The target is the IprA winged helix-turn-helix domain-containing protein from an unclassified Atlantibacter, possibly a single domain of it.

Target sequence: MQRETDSYEFPNSSGTFSHPGQELNELIGKLIPYGEPVQLAKSQRIYLKQKEENACYLLVDGYYSLRYQNDGTIISNIYPPIIAGLAEIFANHNPGYFRAEVAAQAIRVSEKAFFKCLSEHPEQWLTIAKIQSYTILRLLLRDRQINTKNAYLTICHLLNDLNNQPAMIREHTIAAHYILDRTHLARSTIMSILAKLQRGNHIVIKKGGYLVEINHLPEQLFNN

Starting binder sequence: DDDDDDEYDFYVKLTAFPARTGISYLKYQRGEITEEELEKALKDNPDFPDAAEIFLEELKKRKS

Modelled complex:
Amino acid sequence: MQRETDSYEFPNSSGTFSHPGQELNELIGKLIPYGEPVQLAKSQRIYLKQKEENACYLLVDGYYSLRYQNDGTIISNIYPPIIAGLAEIFANHNPGYFRAEVAAQAIRVSEKAFFKCLSEHPEQWLTIAKIQSYTILRLLLRDRQINTKNAYLTICHLLNDLNNQPAMIREHTIAAHYILDRTHLARSTIMSILAKLQRGNHIVIKKGGYLVEINHLPEQLFNN
Amino acid sequence: DDDDDDEYDFYVKLTAFPARTGISYLKYQRGEITEEELEKALKDNPDFPDAAEIFLEELKKRKS
């Protein structure tokens, strides 16, 4: 299990900023006594809006994907600690869903319990603000990736993203499939660009399609 | 596009509301504003009125 203990840099970011792991651990620590354990099965979807009451989920083990609601394309790999549904506590806004990629335990915190916790630990309002400012920065980065019309730059972003995943993911995920699951690019486009990168010794992919190393990703790819 | 602008605005509000709420509560804690002024500050913030109402209800239960 990978633990978020210190800051890390975003892959392919033009700047460096900290992941809010400390803030997430602090807020989760305050929330745990206000929640109830729930068991999540592998492939279970976490839906954050309920007819009776909104809830958030403290994800403390396992690993997850965040996916678009309409087609299930993966937006991001999610490694605890994280709070699923922190936005939905404040308003009905849900661009996607979380999916448990392995069986795991989580802690469900109802809307009322969440605000009870904040009434008893009001310093955590600042902690929430810090976590949400990180979310804005991630949204801006995602906008750059989504709004590019350059398939090559998109593939480069995803290769760097894959290279920064835990070894358990990186060593068991075929590079082409990683890109296919996270984009709407044609398979032929992906394979062509990967082949060109291999021929130019920019990346090393071993037999079976697994990424071993990124040497250097040029800003433009020339035909050879 | 229009959907990207709406999503950005929503996340700006998600940061601003907790920040303003936290600052208002700190001022109340320091004696810089009264409980009535805190309640007014939270009710005058229309970003997430349902969240503000639930928090005020829980806060009143704790203090009554």
């Amino acid at each position: 299990m990978q633990r978020e203990t210190d800051s890390y840099e975003f892959p392919n970011s033009s700047g460096t900023f900290s992941h809010p792991g400390q803030e997430l651990n602090e807020l989760i620590g305050k929330l745990i006594p206000y929640g109830e354990p729930v068991q999540l099965a592998k492939s279970q979807r976490i839906y954050l809006k309920q007819k009776e009451e909104n809830a958030c989920y403290l994800l403390v083990d396992g690993y997850y994907s965040l996916r678009y609601q309409n087609d299930g394309t993966i937006i991001s790999n999610i490694y605890p600690p994280i709070i699923a549904g922190l936005a939905e506590i404040f308003a009905n806004h849900n661009p996607g869903y979380f999916r448990a990629e392995v069986a795991a335990q989580a802690i469900r915190v109802s809307e009322k319990a969440f605000f009870k916790c904040l009434s008893e630990h009001p310093e955590q309002w600042l902690t929430i603000a810090k976590i949400q400012s990180y979310t804005i920065l991630r949204l801006l980065l995602r906008d750059r990736q989504i709004n590019t019309k350059n398939a090559y730059l998109t593939i480069c972003h995803l290769l760097n993203d894959l290279n920064n995943q835990p070894a358990m993911i990186r060593e068991h995920t075929i590079a082409a499939h990683y890109i296919l699951d996270r984009t709407h690019l044609a398979r032929s486009t992906i394979m062509s660009i990967l082949a060109k990168l291999q021929r130019g010794n920019h990346i090393v992919i071993k037999k079976g399609g697994y990424l071993v190393e990124i040497n250097h990703l040029p800003e433009q790819l020339f035909n050879n | 596009d229009d959907d990207d602008d709406d999503e950005y605005d929503f996340y700006v509000k998600l940061t601003a509301f907790p920040a303003r709420t936290g600052i208002s509560y700190l001022k109340y804690q320091r004696g810089e504003i009264t409980e009535e002024e805190l309640e007014k500050a939270l009710k005058d913030n229309p970003d997430f009125p349902d969240a503000a109402e639930i928090f005020l209800e829980e806060l009143k239960k704790r203090k009554s």

All structures and binding effects here are computed predictions and should not be taken as experimental results.

## Tyr8Pro and Phe55Lys

The first variant makes two replacements in the starting binder. Tyr8, in helix 1, rests against the target's Leu139 and Leu140, while Phe55, in helix 3, meets its Leu118, Ser119 and Trp125.

The pair is predicted to bind far worse, so the starting design remains the incumbent, the best so far. No reliable bound structure emerges. Proline can disrupt a helix and lysine brings charge to a hydrophobic patch, so either could be responsible.

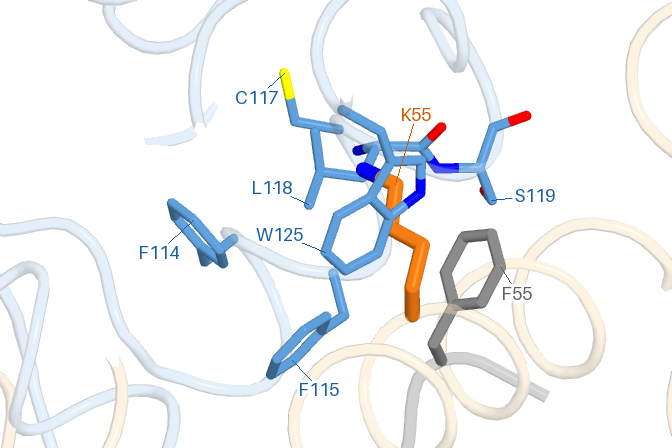
Phe55Lys overlaid on the incumbent's pose near the target's Phe115, Leu118, Ser119 and Trp125, with the old side chain gray, the new one orange and target residues blue. Throughout, dashed lines are the polar contacts of just the one model drawn; a bond that most other predictions lack is treated as absent in the text.

## Tyr11Trp and Phe17Val

Both positions lie in binder helix 1. Tyr11 contacts the target's Thr135, Ile136 and Leu139, and Phe17 contacts its Phe90 and Trp125.

This variant comes out far behind in the prediction, without a dependable placement. Tryptophan may be too bulky, or valine too short to reach the aromatic partners; the effects cannot be separated.

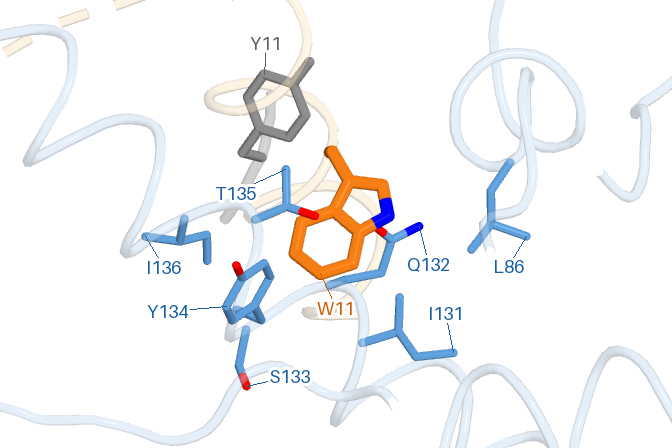
Tyr11Trp overlaid on the incumbent's pose, beside the target's Gln132, Thr135 and Ile136.

## Leu26Phe

Leu26, also in binder helix 1, has no consistent contact with the target.

The replacement brings a large predicted loss and leaves the binding position uncertain. The contacts do not explain this, though a rigid ring might crowd the interface edge or disturb the binder's fold.

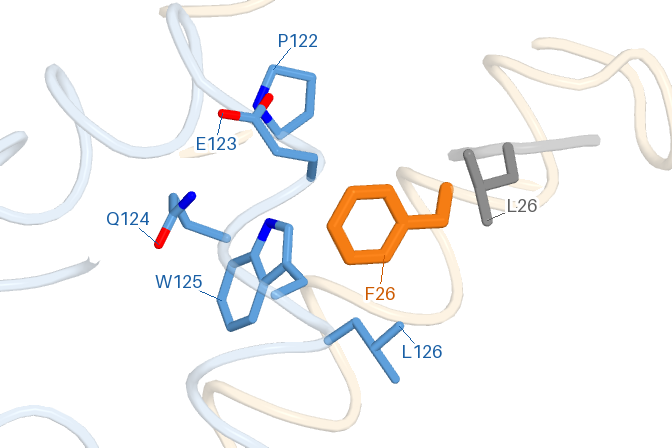
Leu26Phe overlaid on the incumbent's pose, near the target's Pro122, Trp125 and Leu126.

## Glu58Ile

In binder helix 3, Glu58 lies against the target's Phe115 and Lys116.

The variant is predicted to bind worse. Isoleucine keeps Phe115 but trades Lys116 for the target's Lys112. Elsewhere, binder Tyr25 gains a hydrogen bond to the target's Ser119 backbone, and binder Leu26 reaches its Pro122. These additions apparently cannot offset losing a negative charge near the target's lysines.

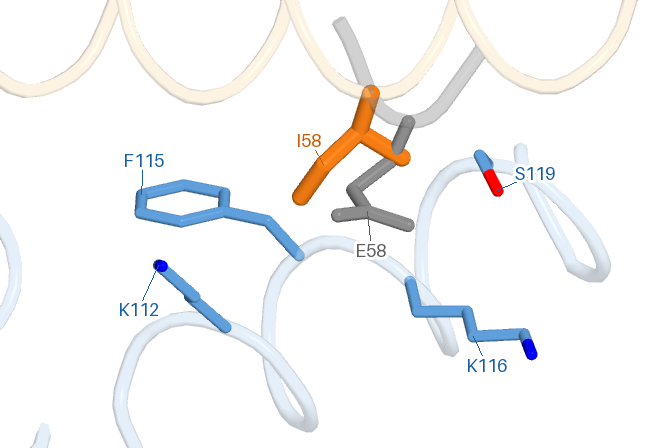
Glu58Ile with the target's Lys112, Phe115, Lys116 and Ser119.

## Glu7Asp and Phe17His

In binder helix 1, Glu7 only grazes the target's His93 and Leu139, whereas Phe17 sits against its Phe90 and Trp125.

Together the replacements are predicted to impair binding severely, and no trustworthy complex forms. Histidine is more polar than phenylalanine and may suit those aromatic neighbors poorly. Aspartate, however, is less favorable in helices than glutamate, so Phe17His cannot take sole blame.

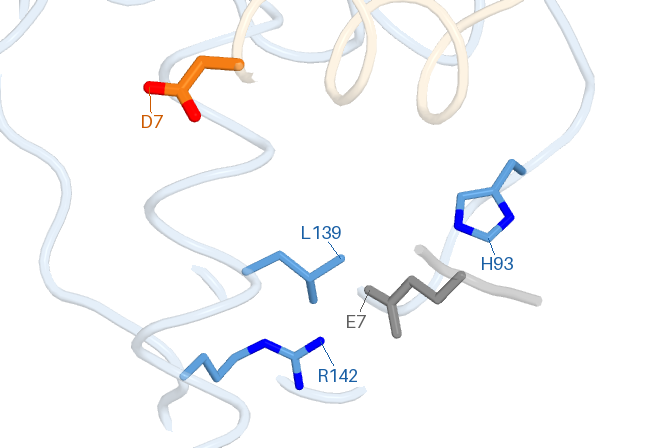
Glu7Asp overlaid on the incumbent's pose, near the target's His93, Leu139 and Arg142.

## Phe55Asn

This time binder Phe55, which touches the target's Leu118, Ser119 and Trp125, is replaced alone.

The prediction puts the variant far behind and offers no settled binding arrangement. A small polar amide probably cannot cover this hydrophobic surface, and burying it would cost hydrogen bonds to water.

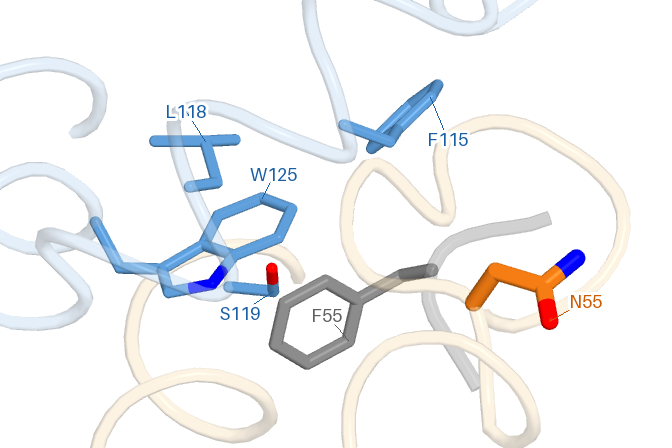
Phe55Asn overlaid on the incumbent's pose, among the target's Phe115, Leu118, Ser119 and Trp125.

## Ile54Asn

The neighboring binder residue, Ile54, leans on the target's Glu111 and Phe115.

A large predicted loss follows, with no credible docked structure. Asparagine likely offers too little hydrocarbon to the Phe115 ring, and it also tends to weaken helices.

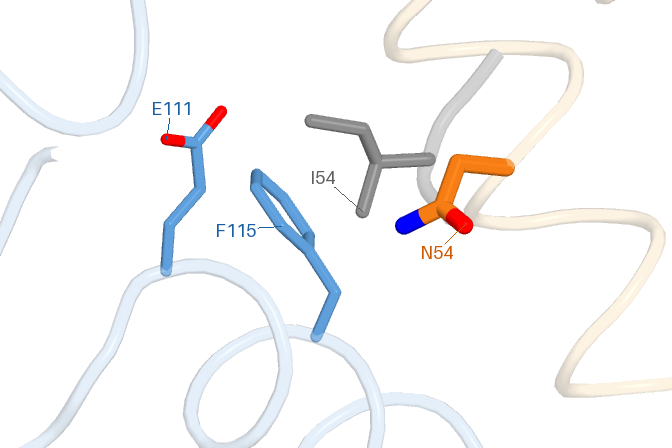
Ile54Asn overlaid on the incumbent's pose, beside the target's Glu111 and Phe115.

## Thr21Gly

Thr21, in binder helix 1, touches the target's Trp125.

With glycine here, the binder is predicted to bind much worse and cannot be placed reliably. Removing the side chain presumably uncovers part of Trp125, while glycine's flexibility may loosen the helix.

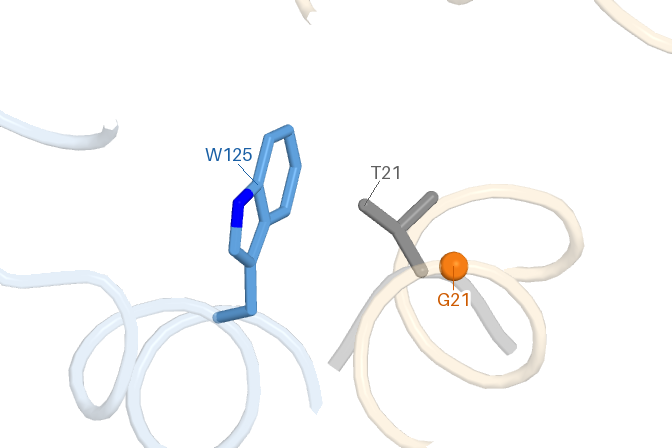
Thr21Gly overlaid on the incumbent's pose, next to the target's Trp125.

## Ile54Leu and Arg62Lys

Both replacements fall in binder helix 3. Ile54 contacts the target's Glu111 and Phe115. Arg62 touches its Ser119 and Glu120 and donates a hydrogen bond to the Ser119 backbone.

The pair is predicted to improve binding, and this variant becomes the incumbent. Leu54 keeps the same partners. Lys62 retains the Ser119 contact and hydrogen bond but no longer rests on Glu120. The contacts do not account for the gain. Leucine may fit the helix better than the β-branched isoleucine, but neither replacement can be credited alone.

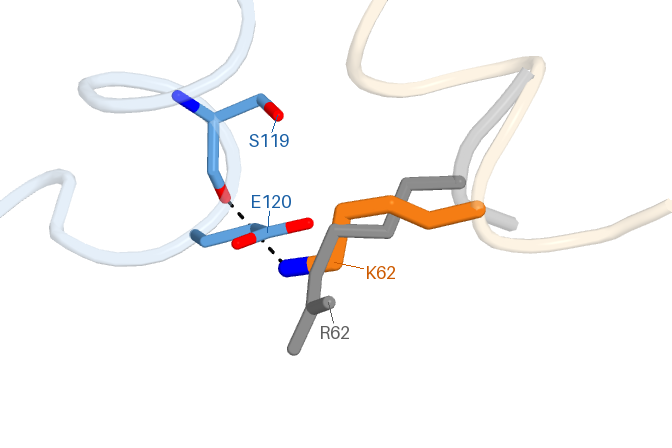
Arg62Lys with the target's Ser119 and Glu120.

## Leu26Phe with Leu54 and Lys62

In the new incumbent, binder Leu26 just brushes the target's Leu126. Phenylalanine is tried here again.

The variant comes out far behind in the prediction, once more lacking a reliable placement. The repeat suggests that the ring is poorly accommodated: a residue with little target contact is not necessarily free to change.

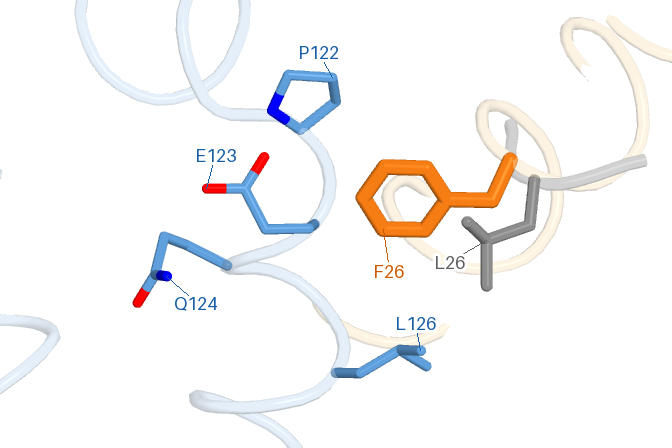
Leu26Phe overlaid on the incumbent's pose, near the target's Pro122, Glu123 and Leu126.

## Phe55Leu

Binder Phe55 now contacts the target's Phe115 as well as Leu118, Ser119 and Trp125.

Predicted binding is essentially unchanged, and the incumbent keeps phenylalanine. Leucine holds Phe115 and Trp125 but gives up the other partners. Binder Tyr25, Leu26 and Glu58 pick up the target's Trp125, Leu126 and Ser119, respectively, while binder Leu59 loses Ser119. Set beside the asparagine result, this suggests that hydrophobic bulk matters more here than aromaticity.

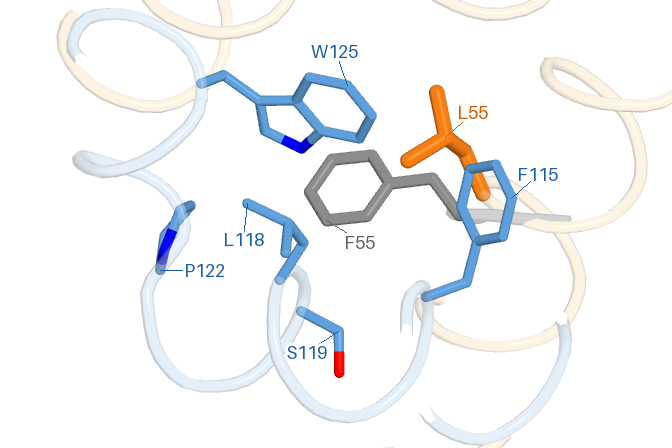
Phe55Leu among the target's Phe115, Leu118, Ser119 and Trp125.

## Glu58Asp

This replacement keeps the charge but shortens binder Glu58, which lies along the target's Phe115 and Lys116.

It is predicted to impair binding greatly. Aspartate makes only glancing contact with Phe115, Lys116 and Ser119 on the target. Charge alone seems insufficient; glutamate's extra reach and greater preference for helices probably matter too.

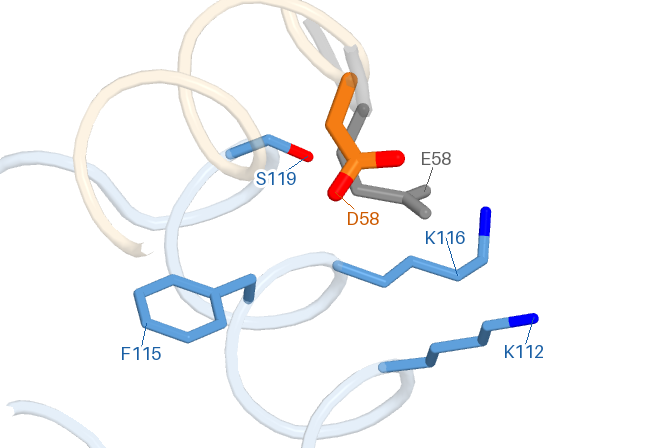
Glu58Asp with the target's Lys112, Phe115, Lys116 and Ser119.

## Glu58Lys

Here the same binder glutamate, against the target's Phe115 and Lys116, gives way to a long side chain of opposite charge.

The predicted loss is large, and the binding position becomes uncertain. Repulsion from the target's Lys112 and Lys116 is a likely cause.

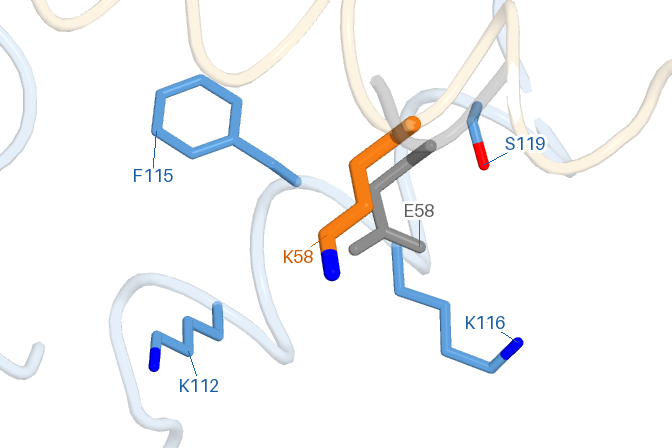
Glu58Lys overlaid on the incumbent's pose, near the target's Lys112, Phe115 and Lys116.

## Leu54Lys

Binder Leu54 sits against the target's Glu111 and Phe115.

The variant comes out ahead in the prediction and takes over as the incumbent, still carrying Lys62. Lys54 preserves both contacts and adds a salt bridge to Glu111. Its hydrocarbon stem can probably cover Phe115 much as leucine does while its charged tip meets the acid, a combination asparagine cannot offer.

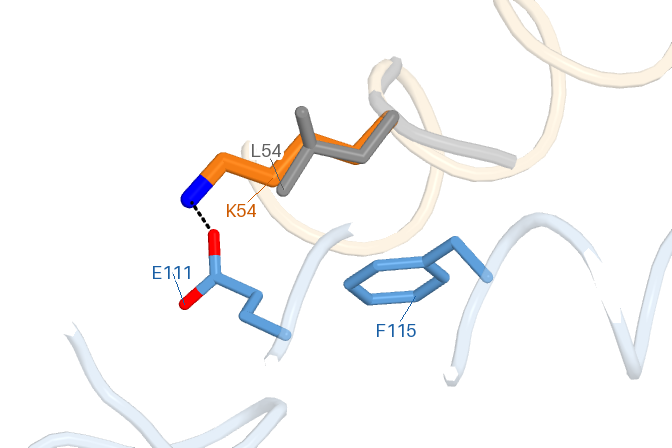
Leu54Lys with the target's Glu111 and Phe115.

## Glu58Pro and Leu59Ile

These positions are adjacent in binder helix 3. Glu58 contacts the target's Phe115 and Lys116, and Leu59 contacts its Ser119.

The variant is predicted to bind far worse, leaving the incumbent in place. Pro58 touches Ser119 instead, and Ile59 has no lasting target contact. Binder Lys54 also stops resting against Glu111, and Phe55 loses Phe115 and Leu118. Such widespread changes suggest that proline distorts the helix, although isoleucine may contribute.

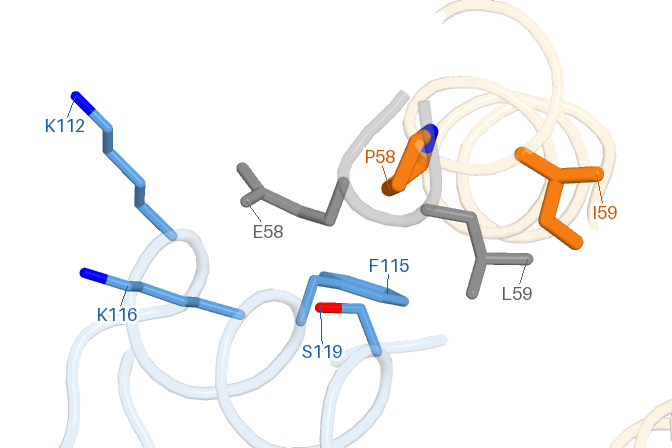
Glu58Pro and Leu59Ile with the target's Lys112, Phe115, Lys116 and Ser119.

## What the predictions favor

The best design overall differs from the start by Ile54Lys and Arg62Lys. It is predicted to bind far better than the starting binder, with a confidently modelled interface.

Final binder sequence: DDDDDDEYDFYVKLTAFPARTGISYLKYQRGEITEEELEKALKDNPDFPDAAEKFLEELKKKKS

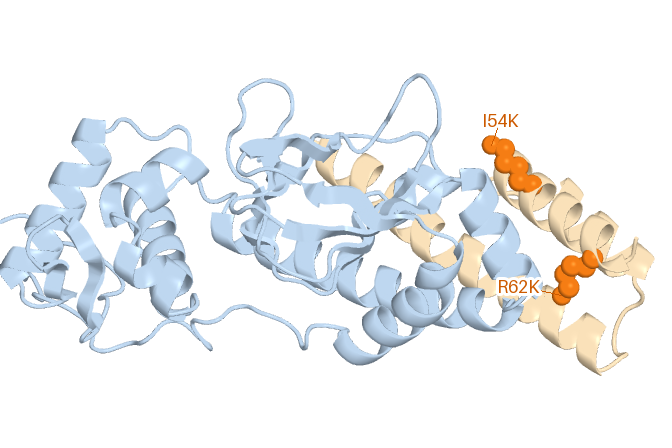
The final complex, with the target pale blue, the binder pale orange and side chains that differ from the start as orange spheres.

The predictions favor broad hydrophobic coverage of the target. Binder Phe17, Pro18, Thr21 and Phe55 surround the target's Trp125, while Phe17, Phe48 and Ala51 cover its Phe90. Further along, binder Tyr8 meets the target's Leu140, and Tyr11 its Ile136 and Leu139. Positions 8, 11 and 17 were changed only in pairs, so their individual requirements remain uncertain.

Around the target's Phe115, binder position 55 needs a sizable hydrophobic side chain, either phenylalanine or leucine. Its neighbors do best with long side chains whose charge complements the target: lysine at 54 toward Glu111, and glutamate at 58 toward Lys116. At 62, both lysine and arginine can hydrogen-bond to the target's Ser119 backbone.

In the binder, the predictions argue against asparagine at 54 or 55, glycine at 21, phenylalanine at 26, shortening Glu58 or removing or reversing its charge, and probably proline within the contacting helices.